# Substitutions in a minibinder against a PIG-L deetacylase family protein

The target was a PIG-L deacetylase family protein from Bacillales.

Target sequence: MSNILNVIVIAAHPDEPEIYAGAISALYAEMGHRVKFVTLTDGCCGHHEMCGEELIARRKQEADEAAKHLGVLEYVVLPIPDGELMPTPEVRKEVIRQIRGWEADIVRCPMRYRKCRP

Starting binder sequence: QSSEKIAEEMAKMAEEMGMEAEVFSANEEGMAELEVSGGGMTARIKVDLDGNEMDVVYKIQGESDEELLKLVDLIFPTMQNFEPIMDKVLNQ

Predicted complex (target, then binder):
Amino acid sequence: MSNILNVIVIAAHPDEPEIYAGAISALYAEMGHRVKFVTLTDGCCGHHEMCGEELIARRKQEADEAAKHLGVLEYVVLPIPDGELMPTPEVRKEVIRQIRGWEADIVRCPMRYRKCRP
Amino acid sequence: QSSEKIAEEMAKMAEEMGMEAEVFSANEEGMAELEVSGGGMTARIKVDLDGNEMDVVYKIQGESDEELLKLVDLIFPTMQNFEPIMDKVLNQ
């Protein structure tokens, strides 16, 4: 069926969806499908001592700009601190809420083997 | 090949969660694929080590919350353990 699909990309850290799934997401969007990005953490890795409001706001601005360039309809950065991502009941519920709220047909979880990002 | 070994580890994880899993070797070098199914859910997972990447793609065909929870439980170990799994496979 050539129905419009709801695609959700779930990654661990900000900028990972656009870096690892940006090209395919832009293709989905060009085909008329609805694409959403979700990151589970806010990118405040334990290696970053400056996890203040300014960094969070800057990352949100960068996420919004990336979504606009790719044709992604929504980019949500969840507030789980980086390095604290565990499959707790609260995190599981939030992931389900995102998938159900988007009425997702496809869930894409891009991952890359690399060390913590600089 | 390393992509197939990673796919086999993921299949073991899925089977321990009570799902069925089957690993496929792609005709392309450095790629593998597995299919995970159970309780009305089917997911396809592609592993591509040429770019040091793994891309997990789930097609949601069921509406059961229980089945969705199993999918979420597969996603989290993959995200948290991808680097250790890669280290294990690449150092063999």

Every structure and binding outcome here was predicted computationally, and none was measured in the laboratory.

## 1. N52G and E53T

The first mutant carried N52G and E53T in the binder's fourth strand. Neither original residue had identifiable partners, because the starting binder could not be placed reliably on the target. The predicted binding verdict was a large improvement.

G52 formed a backbone hydrogen bond with target Y113, and T53 rested against target Y20. Glycine's flexibility and threonine's preference for strands may have helped the chains pair, though their contributions could not be separated. This mutant became the parent sequence.

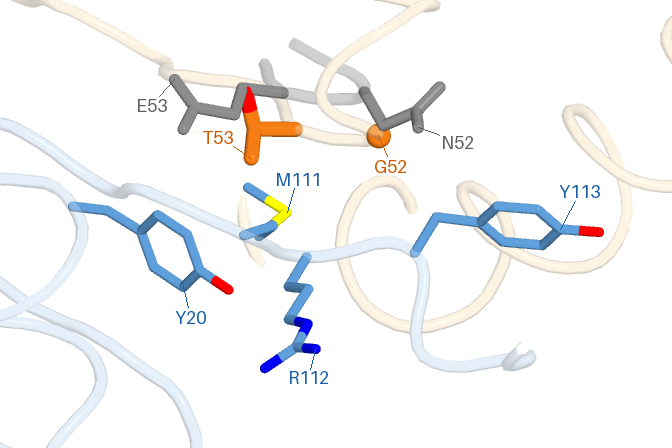
N52G and E53T near target Y20, M111, R112 and Y113, with old side chains in gray, new ones in orange and target residues in blue. Dashes in these pictures mark polar contacts in a single prediction; a bond that most other predictions lack is treated as absent in the text.

## 2. M79D

M79D changed a methionine in the binder's second helix that nestled against target A11, L40 and M111. With this substitution, the binder was predicted to bind much less strongly.

D79 found no lasting partner, and the binder's strand lost its hydrogen bonds to target C109. The nonpolar pocket probably could not compensate a charged carboxylate for giving up its surrounding water. The parent sequence was kept.

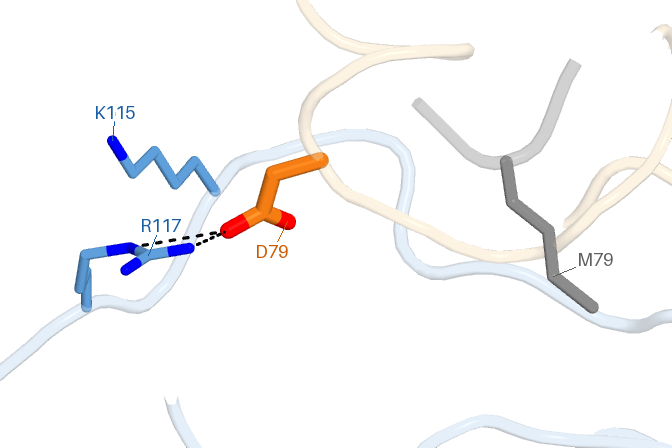
M79D with target K115 and R117, the old binder laid onto the new pose.

## 3. I75W

I75W enlarged a binder helix residue that touched target C109. It rendered the binder less sticky toward the target in the prediction.

W75 reached target M111 as well as C109, but binder L68 and L71 lost contact with target R100 and V107, respectively. The bulky ring may have wedged that end of the helix away. The substitution was dropped.

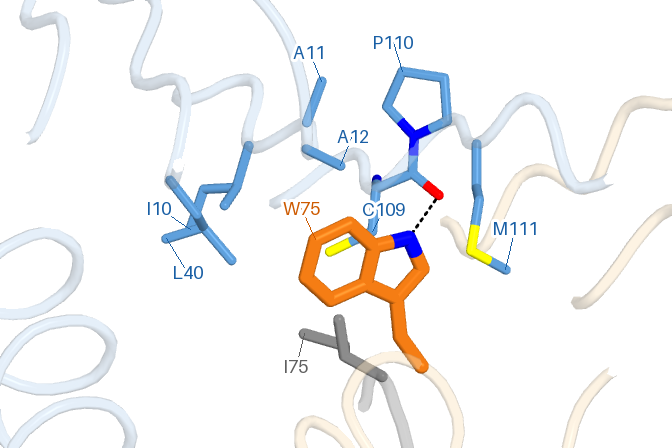
I75W among target I10, A11, A12, L40, C109, P110 and M111.

## 4. K59R and L90V

This mutant combined K59R and L90V. Binder K59 had only grazed target D105 and I106, while L90, on the helix, lay against target Y113. Predicted binding worsened sharply.

R59 had no consistent contact, V90 only brushed Y113, and binder I60 came away from target D105 and V107. The loss along the strand may have mattered, but the contacts did not show why either substitution should cost so much. Neither was kept.

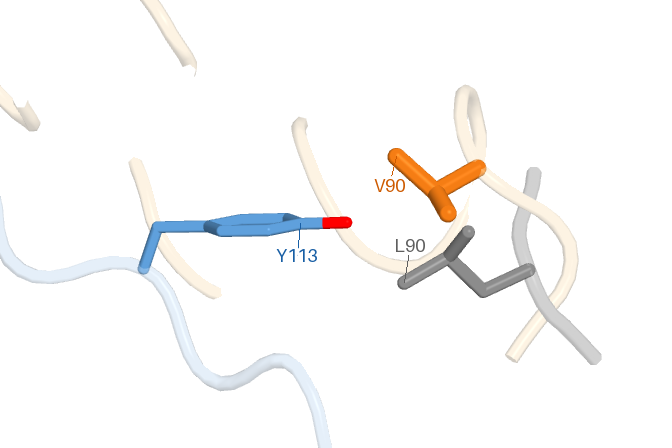
L90V beside target Y113.

## 5. L69I and L90T

L69I and L90T replaced binder leucines that touched target R92 and I96 (L69) and Y113 (L90). The mutant was expected to bind about as strongly as the parent sequence, which stayed in place.

I69 just reached I96, and T90 just reached Y113. Close contact from these leucines therefore seemed dispensable, making the shortening of position 90 an unlikely sole explanation for the previous mutant.

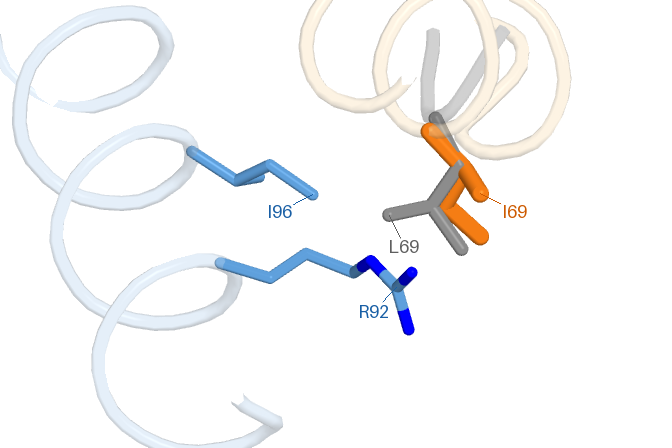
L69I near target R92 and I96.

## 6. F76L

F76L altered a binder helix residue whose ring touched target L40, L85, P87, V91 and V95. The substitution made the modelled binder stickier toward the target.

L76 sat against target M86, P87 and V91, and binder Q80 gained contact with target L85 and M86. The smaller nonpolar side chain may have let the helix settle closer to this loop, so that fit mattered more than reach. This mutant became the parent sequence.

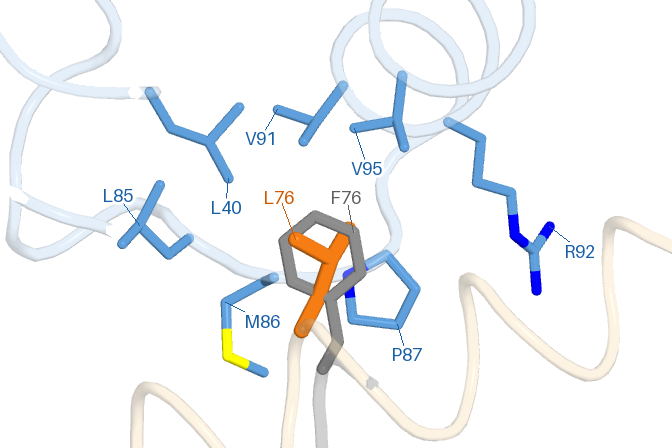
F76L among target L40, L85, M86, P87, V91, R92 and V95.

## 7. L68F and E83V

Next came L68F and E83V, both on the helix. Binder L68 had touched target I96 and R100, and E83 had touched target Y113 and R114. The computed verdict was weaker binding.

F68 traded I96 for I99 while keeping R100, and V83 retained only Y113. The ring may have fitted poorly, or removing an acid near R114 may have cost electrostatic attraction. Both substitutions were discarded.

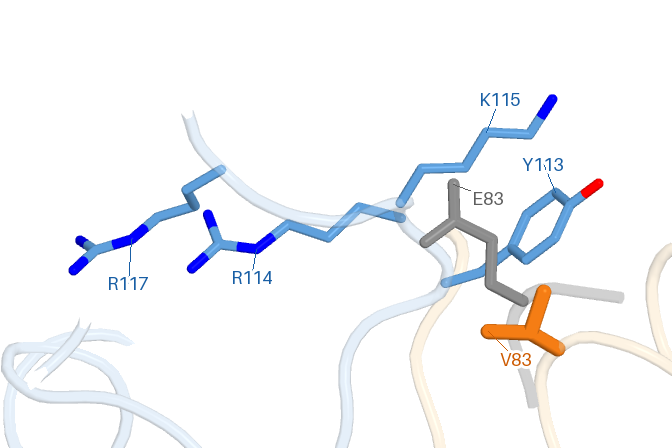
E83V near target Y113, R114, K115 and R117.

## 8. K59R and E63Q

K59R returned alongside E63Q. Binder K59 skimmed target D105 and I106, and E63, in a loop, hydrogen-bonded to target R100 through its backbone. So altered, the binder was predicted to bind about as strongly as before.

R59 made only glancing contacts, now including target L5, and Q63 kept the hydrogen bond. A bond made by the backbone presumably did not need glutamate's charge. The parent sequence was unchanged.

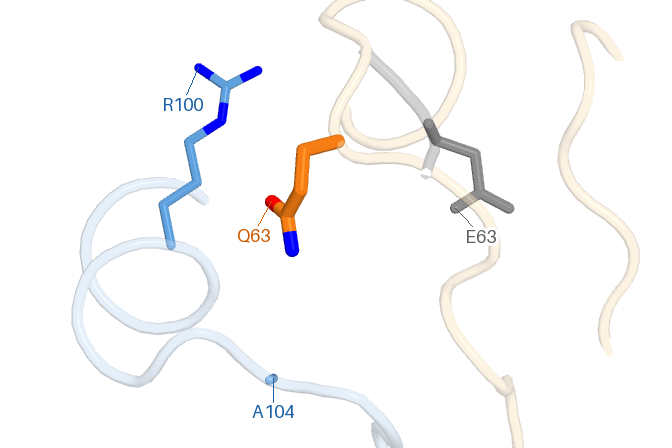
E63Q near target R100 and A104.

## 9. V56A and V72L

V56A changed a binder strand residue paired through its backbone with target C109, and V72L changed a helix residue touching target R92 and V95. Together they rendered the binder far less sticky in the prediction.

A56 kept its hydrogen bond, while L72 shifted to V95 and I99, and binder L68 lost target R100. Alanine may have weakened the strand, or the longer leucine may have displaced the helix. Neither was carried forward.

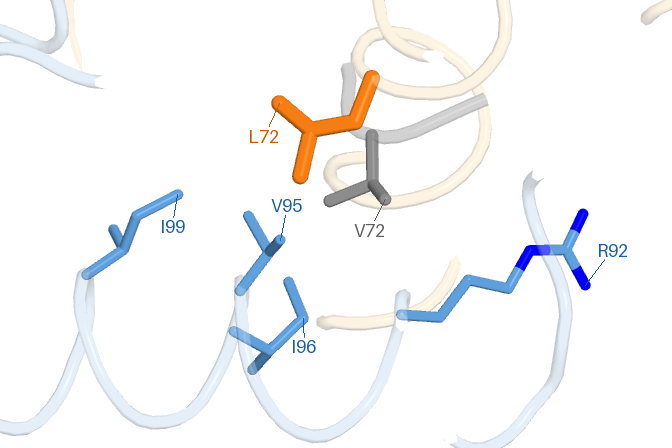
V72L among target R92, V95, I96 and I99.

## 10. Y58R and E83F

This mutant paired Y58R with E83F. Binder Y58 shared a backbone hydrogen bond with target V107, and E83 lay against target Y113 and R114. Predicted binding worsened.

F83 preserved both contacts, but R58 lost the bond to V107 and only grazed target D105. Disrupted strand pairing was a plausible cause, although the loss of charge at position 83 could also have contributed. The parent sequence remained.

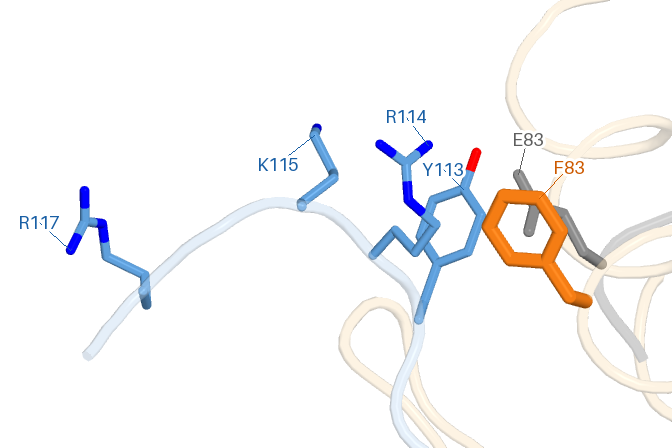
E83F near target Y113, R114, K115 and R117.

## 11. F82Y

F82Y added a hydroxyl to a binder ring that touched target M111, R112 and Y113. The binder was expected to bind about as strongly with it as without.

Y82 kept those neighbors and hydrogen-bonded to the backbone of Y113. The new bond may merely have repaid the cost of taking the hydroxyl out of water. The substitution was not adopted.

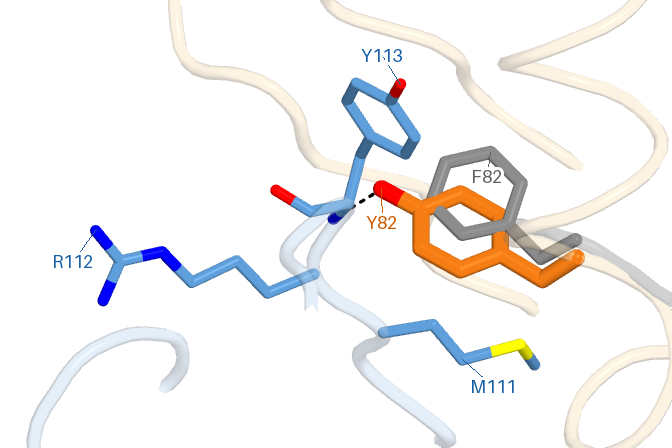
F82Y beside target M111, R112 and Y113.

## 12. K59R and D73R

K59R was combined with D73R. Binder K59 lightly touched target D105 and I106, whereas D73, on the helix, formed a salt bridge with target R92. The pair left the modelled binder less sticky toward the target.

R59 leaned on I106, and R73 placed its positive charge against R92. Since K59R had been tolerated in mutant 8, the switch from attraction to repulsion was the likelier cause. Both were dropped.

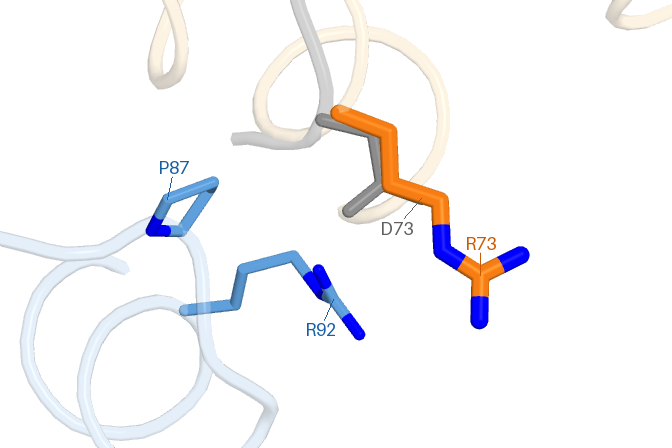
D73R near target P87 and R92.

## 13. M79K and M86K

M79K and M86K replaced binder methionines on the helix. M79 had touched target I10, A11, L40 and M111, and M86 had touched target Y113. The computed verdict was much weaker binding.

Neither lysine held a stable contact, and the binder shifted on the target. Taken with M79D, this suggested that the pocket disfavored charge of either sign, though M86K may have added to the loss. The parent sequence was retained.

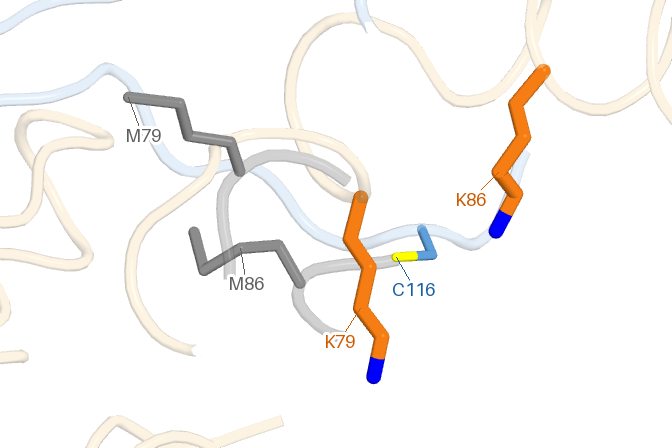
M79K and M86K with target C116, the old binder laid onto the new pose.

## 14. D55E and L69F

This mutant carried D55E and L69F. Binder D55 formed a salt bridge with target R108 and a hydrogen bond to the backbone of target C109, while L69 touched target R92 and I96. With these substitutions, the binder was predicted to bind more strongly.

E55 gave up the C109 bond but kept the salt bridge and lay along target R108 and P110. F69 kept the leucine's partners. The longer acid, the broader ring or both may have improved the fit. This mutant became the parent sequence.

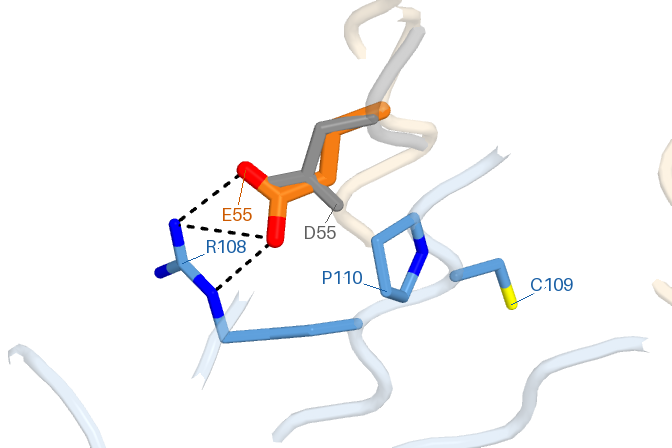
D55E beside target R108, C109 and P110.

## 15. V56A and Q80I

V56A reappeared with Q80I. Binder V56 paired with the backbone of target C109, and Q80 touched target L85 and hydrogen-bonded to the backbone of target D82. The substitutions reduced the binder's predicted stickiness.

A56 again kept its bond. I80 spread across target L85, M86 and P87 but could not make glutamine's hydrogen bond. That loss may have hurt, as may V56A, which this mutant shared with mutant 9. Neither was kept.

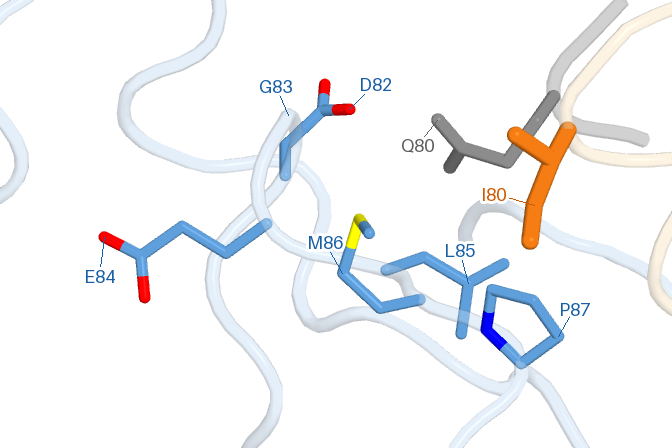
Q80I near target D82, G83, E84, L85, M86 and P87.

## 16. M79V and E83P

M79V and E83P both fell in the helix. Binder M79 reached target I10, A11, A12, L40 and M111, and E83 touched target Y113. Predicted binding worsened.

V79 reached only M111, while P83 stayed against Y113. Valine was probably too short to fill the pocket, and proline, lacking a backbone NH, may have distorted the helix. The parent sequence stood.

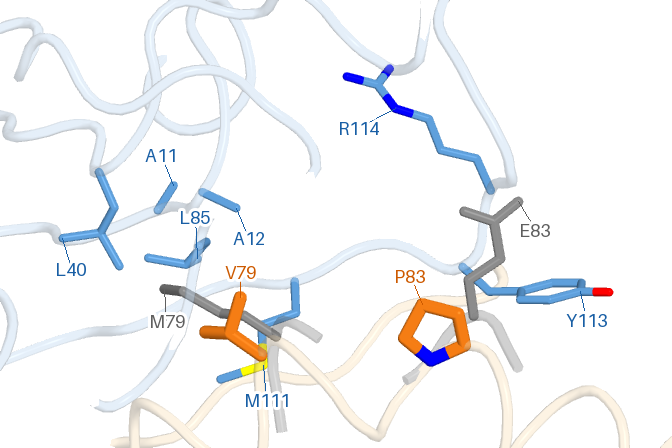
M79V and E83P among target A11, A12, L40, L85, M111, Y113 and R114.

## 17. Y58F

Y58F removed the hydroxyl from the binder residue whose backbone paired with target V107. This mutant was expected to bind less strongly.

F58 kept the same hydrogen bond, so the contacts did not explain the result. The tyrosine was retained.

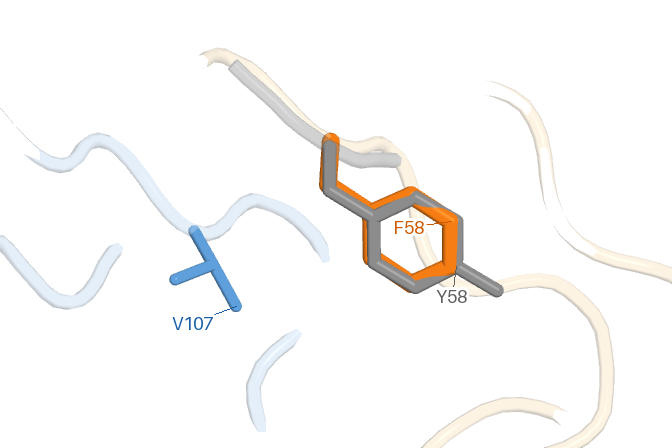
Y58F beside target V107.

## 18. E55I and E83Q

E55I and E83Q each removed a negative charge from the binder. E55 had lain along target R108 and P110, forming a salt bridge with R108, and E83 had touched target Y113. In the prediction, the pair made the binder far less sticky.

Q83 kept its contact, but I55 only brushed target R108 and C109, and binder I60 lost target D105 and V107. Losing the salt bridge may have loosened the strand, although every mutant that replaced E83 had also fared worse. Both substitutions were discarded.

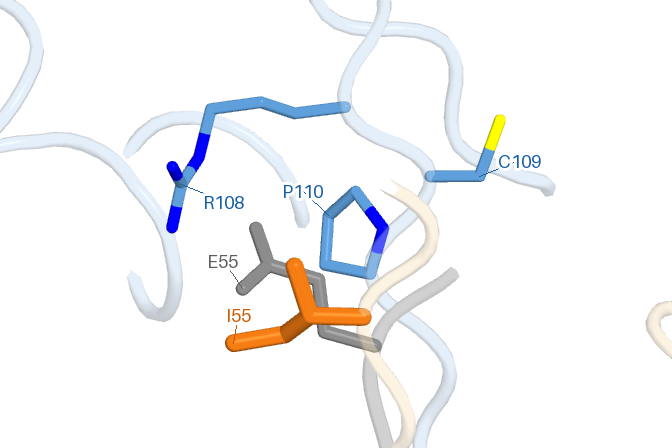
E55I beside target R108, C109 and P110.

## 19. L68E and L71V

L68E and L71V changed leucines early in the binder's helix. L68 had touched target I96, I99 and R100, and L71 had touched target V107. The computed verdict was a steep loss of binding.

The mutant could no longer be placed reliably, so no new contacts could be assigned. Introducing a charge and shortening a neighbor may together have spoiled a largely nonpolar patch. The parent sequence was kept.

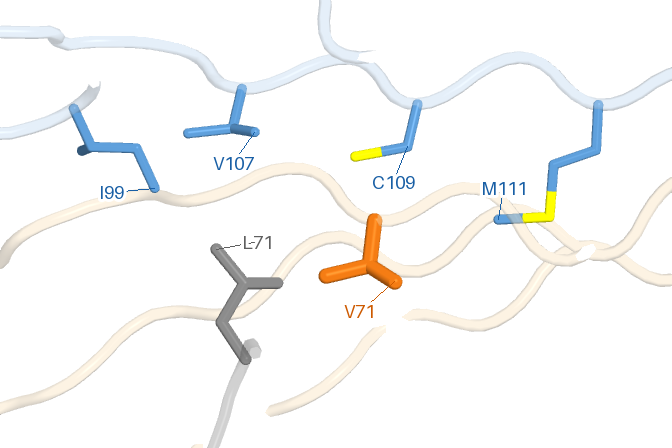
L71V with target I99, V107, C109 and M111, the mutant laid onto the earlier design's pose.

## What the predictions favored

The best design was mutant 14, carrying N52G, E53T, D55E, L69F and F76L. It had a confidently modelled interface and was predicted to bind far better than the starting binder.

Final binder sequence: QSSEKIAEEMAKMAEEMGMEAEVFSANEEGMAELEVSGGGMTARIKVDLDGGTMEVVYKIQGESDEELFKLVDLILPTMQNFEPIMDKVLNQ

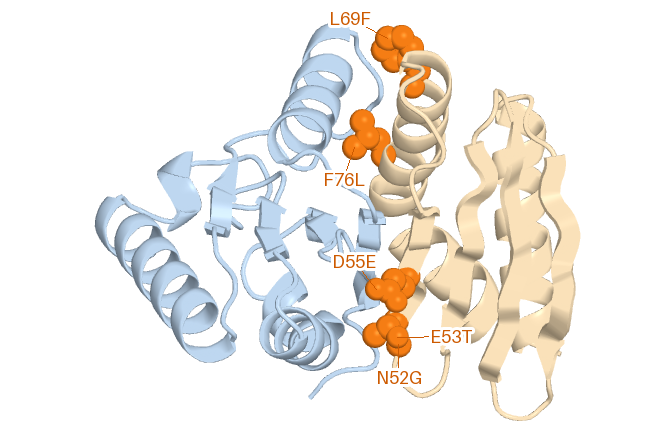
The final complex, with the target in pale blue, the binder in pale orange and side chains that differ from the start as orange spheres.

The predictions favored a binder strand running alongside the target's own, with G52, M54, V56, Y58 and I60 making backbone hydrogen bonds to target Y113, M111, C109, V107 and D105, respectively. The best version had threonine at binder position 53, an acid at 55 facing target R108, valine at 56 and tyrosine at 58.

On the binder's helix, they favored a long, uncharged methionine at 79 and medium-sized nonpolar residues at 68, 71, 72, 75 and 76, with room for a ring at 69 and 82. Around these, binder D65, D73 and D87 met target R100, R92 and K115, Q80 bonded to the backbone of target D82, and glutamate remained preferred at 83. Binder positions 63 and 90 seemed more forgiving.

The predictions argued against charge at binder position 79, large rings at 75 or 76, and a positive charge facing target R92. Charge at 68, shorter residues at 71 or 79, and loss of the acid at 55 also looked unfavorable, although each was tested only alongside another substitution.